# A nanobody at the surface of an isochorismatase hydrolase

Target, an isochorismatase hydrolase from Eubacteriales: MAKAVIVIDMQNICVGDAHAKFFKYNNKELIAAVNKVIKDNEGNPIFYILNIMKDNLINKLAPFKAFEGSENVELVNTLEVVSNYFFKKYKSDAFTNPKLKEKLDELNIDEIEVIGVDGGGCVALTALGAIKAGYKVTINTDAIGTMFHKRANKYNEKLKKLGAKFI

Starting nanobody: QVQLVESGGGLVQAGDSLRLSCAASGRIGEFISMGWFRQAPGKERERVASITANGDETDYADSVKGRFTISRDNAKRTLYLQMNTLKPEDTAVYYCAAYSFAQEYYWGQGTQVTVSS

Here is the predicted structure of the unmutated complex.
């Protein structure tokens, strides 16, 4: 059994000092909690997921701008970056990028801990995608930022029924 | 499956008001934001107004600020656009659009607004 950590959307637009107004996390405490998980998983692969938006008309509905090539999409500079496993996603579920599963399987990963933002959005949908892809999933709520609490509660109930471990 | 259905369009005179409605079927709580776009004859589609799921943030095109008001009623699963002091240049097909927490996009079929002088 081999474990990886998947770090979701710890980008300037979400948790940086100049984050979009839409995102309202306790940034310093969240980054510290995420970094603690990274340090506690020394020896395990750490995967960094970057949420990217195409610059097109319909994306003008989004209350934030995370266009490819901008500083907004870069990982916050205080995040511990300890690997070169970087994957872009254009949908909330990171497993919509097939290269993610390919790399995890190449490394014989069976178990995933999902952390980052948002507990009612990308984190939850990626955790569900991971279960569907055949991985055991661990949810560490201390290292997950959540603005959408009702959605997070609903997804967490579903995740528990599907066998996800909550620590 | 999400469907967006607009209503309330029509033919009016300059200076009149109209209220557009967009009924969302399915899970309206699945939207990060919703908005209105329009496409005038011979022009590219443009964003008119947008509103976040919790209603905290609205944004308007400069051409409609002070005249148009976007709002939503989550209980009725409905998005509104109140259009006051209409001008002939507001003539367009108006489209409801939504952006989900899964980062999926949805468009309505459009409703025609025609403003005669």
């Amino acid at each position: 059994m081999a474990k990886a950590v998947i770090v979701i959307d710890m980008q300037n637009i979400c948790v940086g000092d100049a984050h979009a107004k839409f995102f309202k996390y306790n940034n310093k405490e969240l980054i510290a909690a995420v970094n603690k998980v990274i340090k506690d998983n020394e020896g395990n692969p750490i995967f960094y997921i970057l949420n990217i938006m195409k610059d097109n008309l319909i994306n003008k509905l989004a209350p934030f701008k995370a266009f490819e090539g901008s500083e907004n999409v870069e990982l916050v500079n205080t995040l511990e970056v300890v690997s070169n496993y970087f994957f872009k996603k254009y949908k909330s579920d990171a497993f919509t990028n097939p290269k993610l599963k390919e790399k995890l399987d190449e490394l014989n990963i069976d178990e995933i801990e999902v952390i980052g933002v948002d507990g009612g959005g990308c984190v939850a949908l990626t955790a569900l995608g991971a279960i569907k892809a055949g991985y055991k999933v661990t949810i560490n709520t201390d290292a997950i930022g959540t603005m959408f609490h009702k959605r997070a509660n609903k997804y967490n109930e579903k995740l528990k029924k599907l066998g996800a471990k909550f620590i | 499956q999400v469907q967006l259905v607009e209503s309330g369009g029509g033919l009016v005179q300059a200076g009149d008001s109209l209220r557009l409605s967009c009924a969302a079927s399915g899970r309206i709580g699945e939207f990060i934001s919703m908005g209105w776009f329009r496409q005038a004859p011979g022009k590219e589609r443009e964003r008119v107004a947008s509103i976040t799921a919790n209603g905290d943030e609205t944004d308007y095109a400069d051409s409609v600020k002070g005249r148009f008001t976007i709002s939503r009623d989550n209980a009725k699963r409905t998005l509104y656009l109140q259009m006051n002091t209409l001008k002939p240049e507001d003539t367009a097909v108006y489209y409801c659009a939504a952006y989900s927490f899964a980062q999926e996009y949805y468009w309505g079929q459009g409703t025609q607004v025609t403003v005669s002088s």

The target site includes a helical stretch from L57 to L61, followed by A62 and P63. Loops supply K21, F22, Y90, K91, S92 and F148, while N51 lies in a strand and L125 and R151 in helices. Numbering is sequential along each chain, rather than by an antibody scheme. Changes are always in the nanobody, and target residues are marked as such.

All structures and effects here come from a computational model: they are plausible, but none has been measured.

## CDR3 and the target loop around K91

The first variant combines D56E, Y99V and A102Y. In CDR2, D56 forms a salt bridge with target K24. In CDR3, Y99 rests on target L61 and A62, and A102 shares a backbone hydrogen bond with target S92. The predicted effect is neutral, so the starting design remains the running best. E56 and V99 only graze their partners, while Y102 keeps the backbone bond and reaches target L125. Gains and losses may cancel.

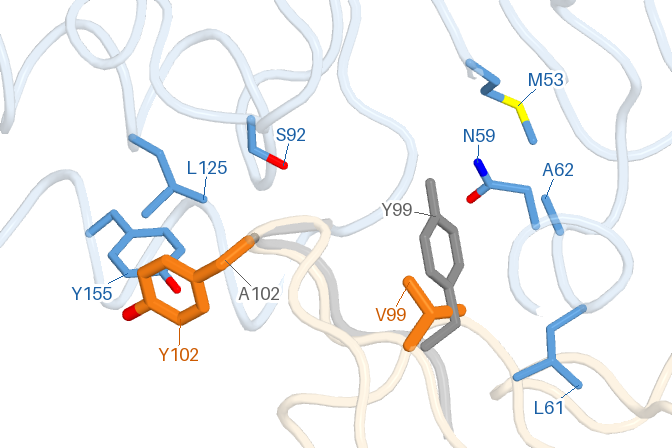
A102Y and Y99V near target L61, A62, S92 and L125, with old side chains gray, new ones orange and target residues blue. Each close-up shows one of several predicted models, with close polar atoms joined by dashes; some don't hold up in repeat predictions, and the text doesn't count them.

E104K reverses the charge of a CDR3 residue that lies against target K91 and forms a salt bridge with it. This is predicted to impair binding severely. K104 has no lasting target contact, probably because an attraction has become a repulsion.

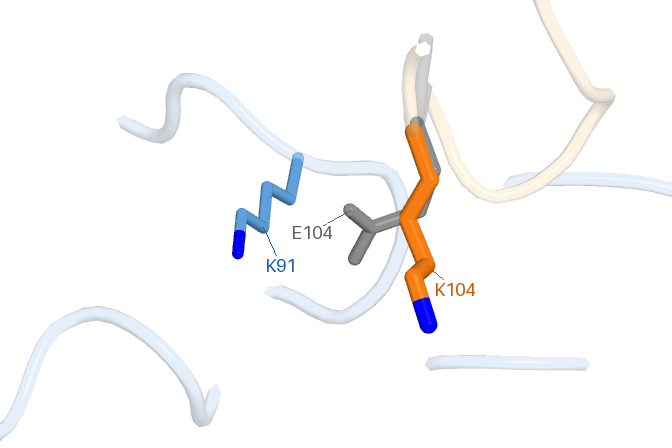
E104K beside target K91.

E104P replaces the same partner of target K91 with an uncharged, rigid residue. The predicted effect is strongly negative. P104 makes no stable contact, and contacts shift elsewhere in the interface. Losing the acid may be costly even without repulsion, although proline could also distort the loop.

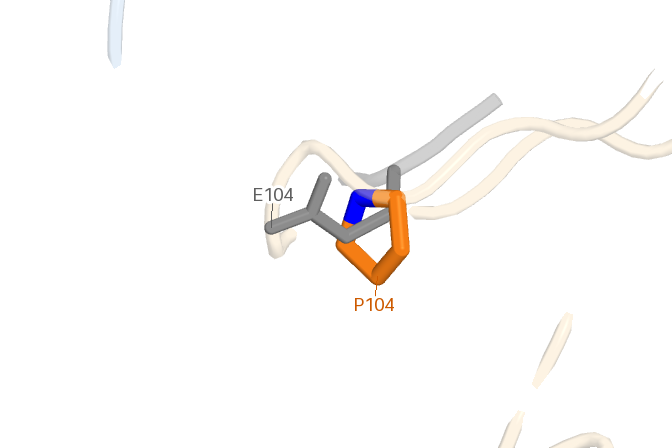
E104P, with the old binder laid onto the new pose and no target residue close enough to draw.

## The target helix and its neighboring loops

S33V removes a CDR1 hydroxyl that hydrogen-bonds to the backbone of target L61. Predicted binding is about the same, and the change is not kept. V33 sits against target L61 and P63, while nanobody I32 and Y99 lose contact with P63 and L61, respectively. New nonpolar contact seems to offset what is lost.

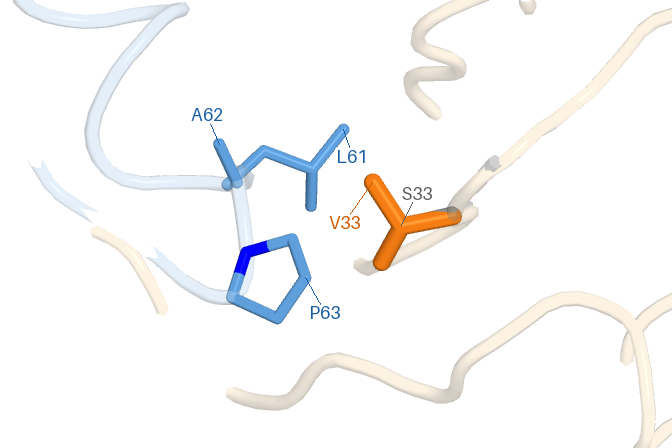
S33V near target L61, A62 and P63.

The next variant makes T52I, E104D and Y105L. T52, in CDR2, touches target F22 and P63, and E104 pairs with target K91. Y105, in CDR3, covers target I58 and N59 and hydrogen-bonds to the latter. Together the changes are predicted to improve binding, and all three enter the running best. I52 meets the same two rings as threonine, D104 keeps the salt bridge, and L105 holds only target I58. Isoleucine plausibly suits those nonpolar rings better, but the credit cannot be divided.

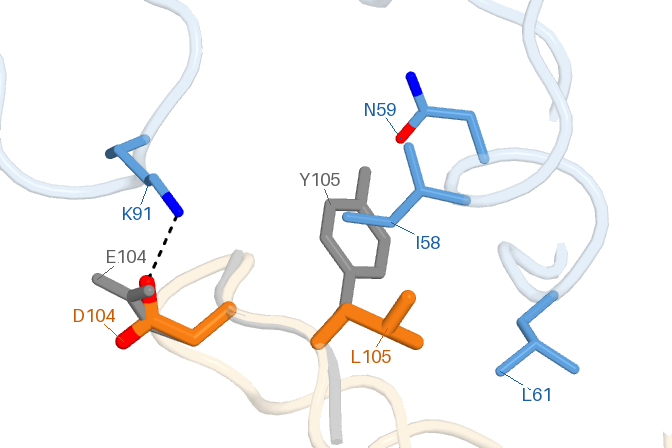
Y105L and E104D with target I58, N59 and K91.

S33D, E57S and L105Y follow. S33 bonds to the backbone of target L61, E57 in CDR2 now forms a salt bridge with target K21, and L105 leans on target I58. The predicted effect is negative. Y105 recovers its hydrogen bond to target N59, but D33 touches L61 without bonding to it, and S57 loses its partner. The missing salt bridge, or an acid beside leucine, may account for the decline.

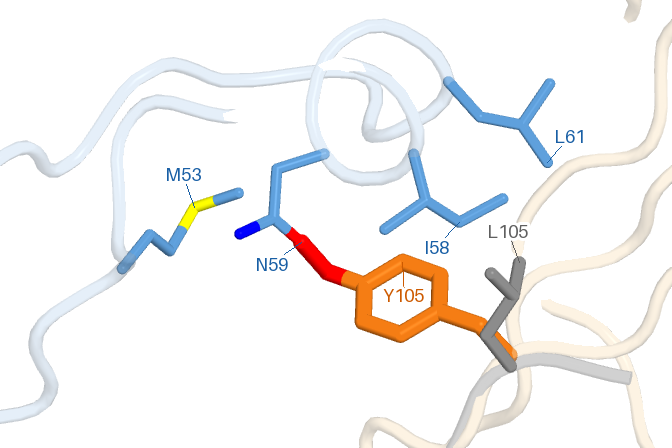
L105Y near target I58 and N59.

## CDR3 and the flanking contacts

A102G, Q103G and D104N alter consecutive CDR3 residues. A102 bonds to the backbone of target S92, Q103 hydrogen-bonds to target N51, K91 and S92, and D104 pairs with target K91. The variant is predicted to impair binding greatly. The model cannot place it reliably, so its contacts are unknown. Adjacent glycines may loosen the loop, and asparagine lacks the charge for a salt bridge.

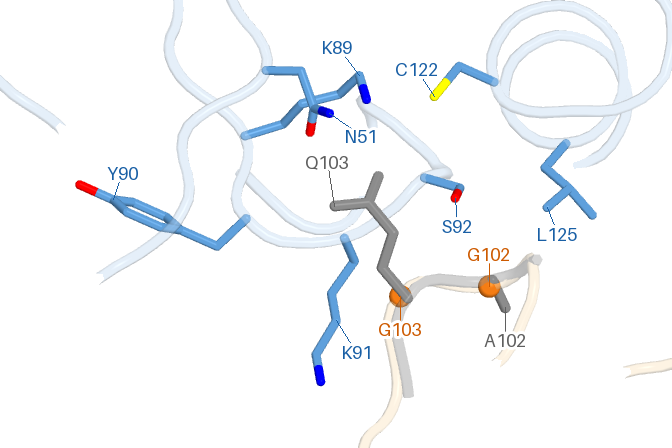
Q103G and A102G near target N51, K91 and S92.

I52F, A102K and D104R enlarge the residues that meet target F22 and P63, the S92 backbone, and K91, respectively. Here the predicted effect is large and negative. F52 keeps both neighbors, K102 touches target L125 but loses the backbone bond, and R104 only brushes K91. A positive charge at 104 is a likely contributor, given E104K.

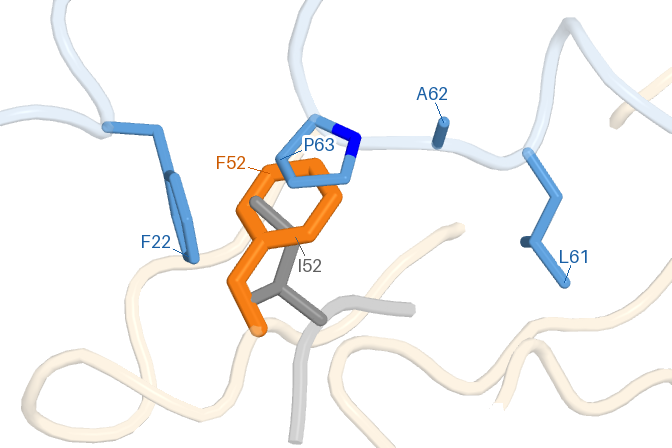
I52F beside target F22 and P63.

Q103R, made alone, replaces the glutamine that bonds to target N51, K91 and S92. It is predicted to impair binding. R103 keeps the bonds to N51 and K91 and adds others to the backbone of target I52 and Y90. However, it loses those to S92 and brings its charge near target K89, which may outweigh the gains in this setting.

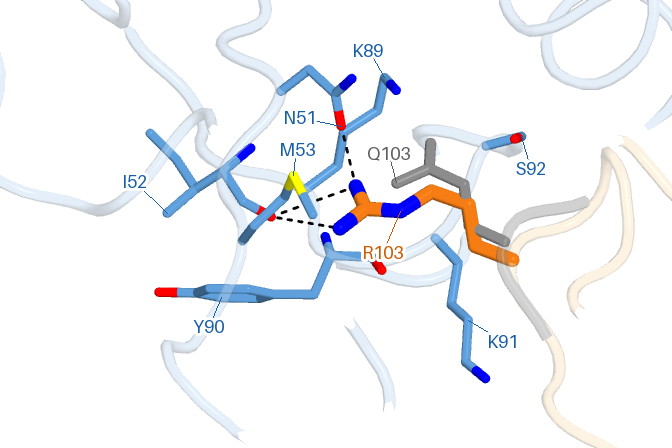
Q103R among target N51, I52, K89, Y90, K91 and S92.

G29V, S33P and F101Y span CDR1 and CDR3. G29 grazes target R151, and S33 bonds to the backbone of target L61. F101 lies against target F148 and R151, with its backbone bonded to target S92. The predicted effect is strongly negative, and no trustworthy arrangement of the complex emerges. Proline might strain CDR1, or the added hydroxyl might fit poorly, but no single cause can be identified.

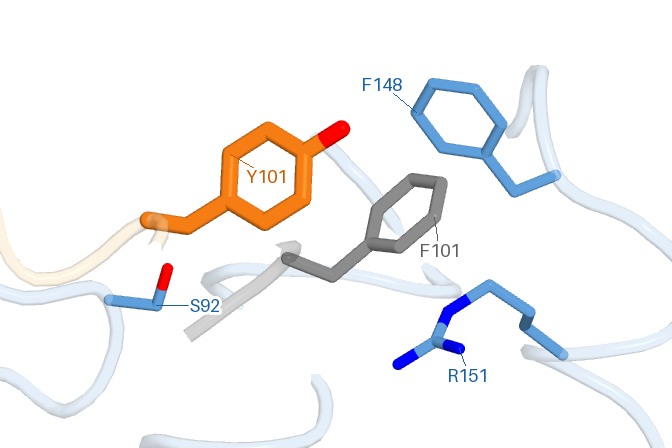
F101Y near target S92, F148 and R151, with the variant laid onto the earlier design's pose.

## The CDRs around target L61 and R151

G29L, G55D and Y99L come next. G29 lightly touches target R151, G55 in CDR2 has no regular partner, and Y99 rests on target L61 and A62. Predicted binding hardly moves, and the running best stands. L29 and D55 make no persistent contact, while L99 retains A62. As with Y99V, the result suggests that an aromatic ring is dispensable at 99.

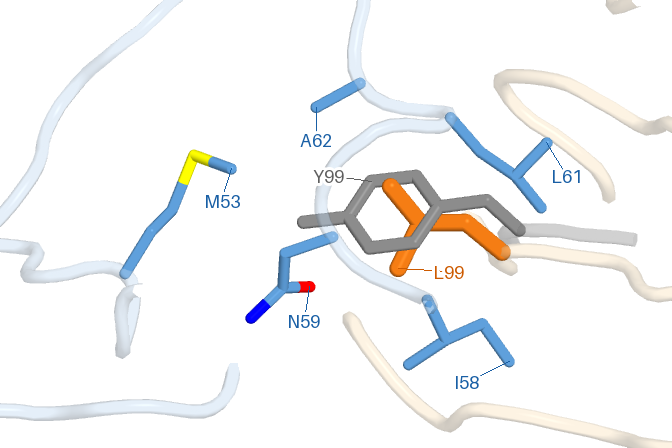
Y99L near target L61 and A62.

Another variant joins N54S, Y99I and Q103R. N54, in CDR2, has no stable target contact, Y99 meets target L61 and A62, and Q103 bonds to target N51, K91 and S92. This combination is predicted to improve binding and becomes the running best. S54 skims target F22 and F148, I99 keeps both of tyrosine's partners, and nanobody S33 and R47 settle against L61. R103 again bonds to target N51, I52 and Y90, still close to K89. Since Q103R alone is unfavorable, the gain probably comes from the other changes or from the combination, perhaps through a closer fit around L61.

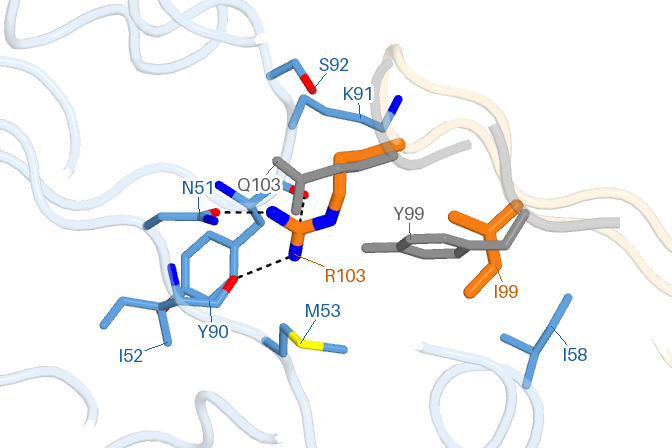
Q103R and Y99I with target N51, I52, I58, Y90, K91 and S92.

G35P, S50N and D104S change small CDR1 and CDR2 residues at the edge of target L61, along with the partner of target K91. They are predicted to impair binding sharply, and the model leaves the nanobody's placement uncertain. Serine cannot form the salt bridge, and the larger residues at 35 and 50 may crowd L61.

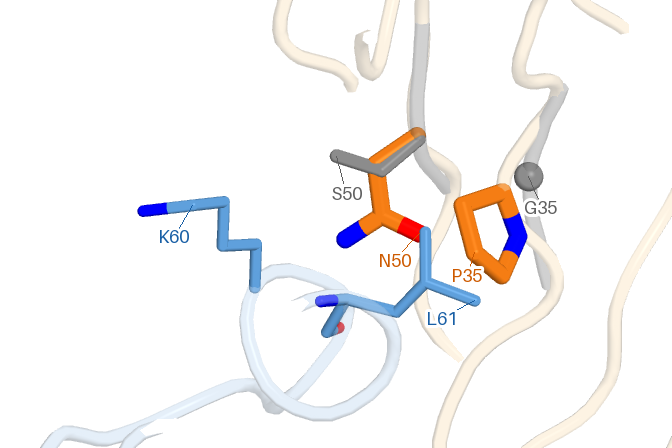
S50N and G35P near target K60 and L61, with the variant laid onto the earlier design's pose.

E30D shortens the CDR1 acid that pairs with target R151. The predicted effect is neutral, and E30 stays. D30 forms the same salt bridge, suggesting that either length can reach the arginine.

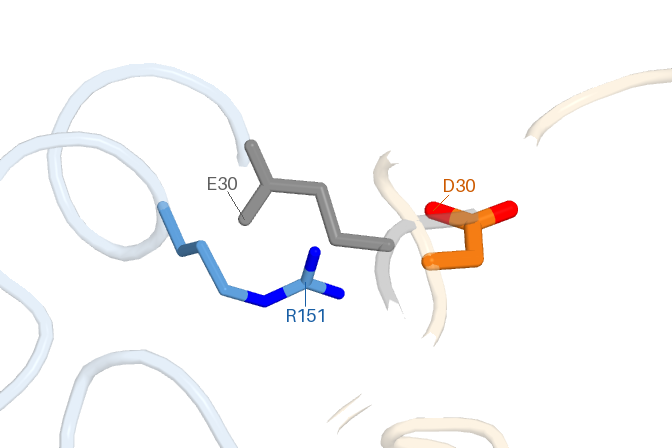
E30D beside target R151.

S33L, E57L and R103G replace polar residues in each CDR. S33 bonds to the backbone of target L61, E57 now only grazes target K21, and R103 bonds to target N51, I52 and Y90. The set is predicted to impair binding. L33 contacts target L61 and A62 without the hydrogen bond, L57 finds no partner, and G103 only skims target K91 and S92. Emptying position 103 plausibly costs more than the added nonpolar contact returns.

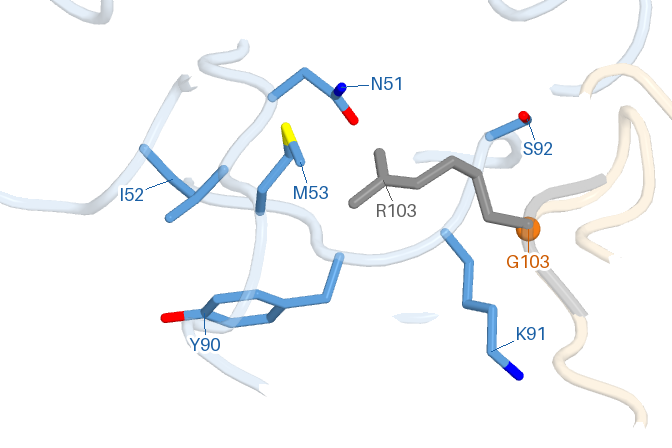
R103G near target N51, I52, Y90, K91 and S92.

L105D puts an acid in place of the CDR3 leucine resting on target I58. The predicted effect is positive, and the change joins the running best. D105 still touches I58 and gains no salt bridge, so the contacts do not explain the improvement.

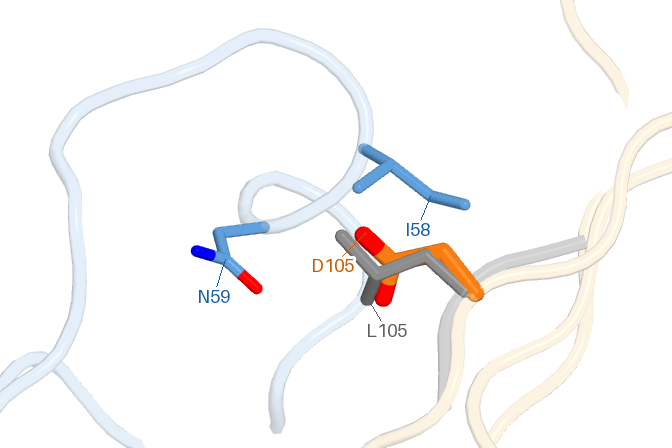
L105D near target I58 and N59.

## The whole interface

The best design overall carries T52I, N54S, Y99I, Q103R, E104D and Y105D. It is predicted to bind far better than the start, and its interface is modelled with confidence.

Its sequence: QVQLVESGGGLVQAGDSLRLSCAASGRIGEFISMGWFRQAPGKERERVASIIASGDETDYADSVKGRFTISRDNAKRTLYLQMNTLKPEDTAVYYCAAISFARDDYWGQGTQVTVSS

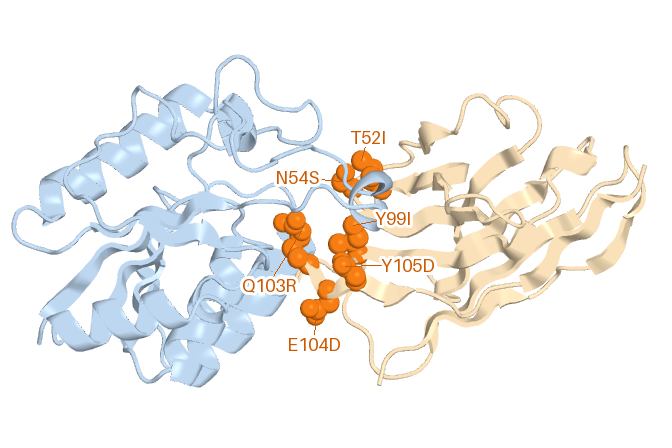
The final complex, with the target pale blue, the nanobody pale orange and side chains that differ from the start as orange spheres.

Above all, the predictions favor an acid at nanobody position 104, facing target K91. Every variant without one fares far worse. Beside it, they favor F101 against target F148 and R151, backbone bonds from 101 and 102 to target S92, and a long polar side chain at 103 reaching target N51. Arginine there helps only as part of a combination, if it contributes at all. Either acid at 30 serves target R151.

The nonpolar surface is covered by nanobody I32 and I52 at target F22, with I52 also reaching P63. Framework F37, R45, R47 and W107 lie along the target helix, though none was varied. Nanobody I99 ends up against target I58, as does position 105, where aspartate is favored over leucine.

The predictions argue against a positive charge or proline at 104. They also caution against glycine at 103 and proline at 33 or 35, although these appear only alongside other changes.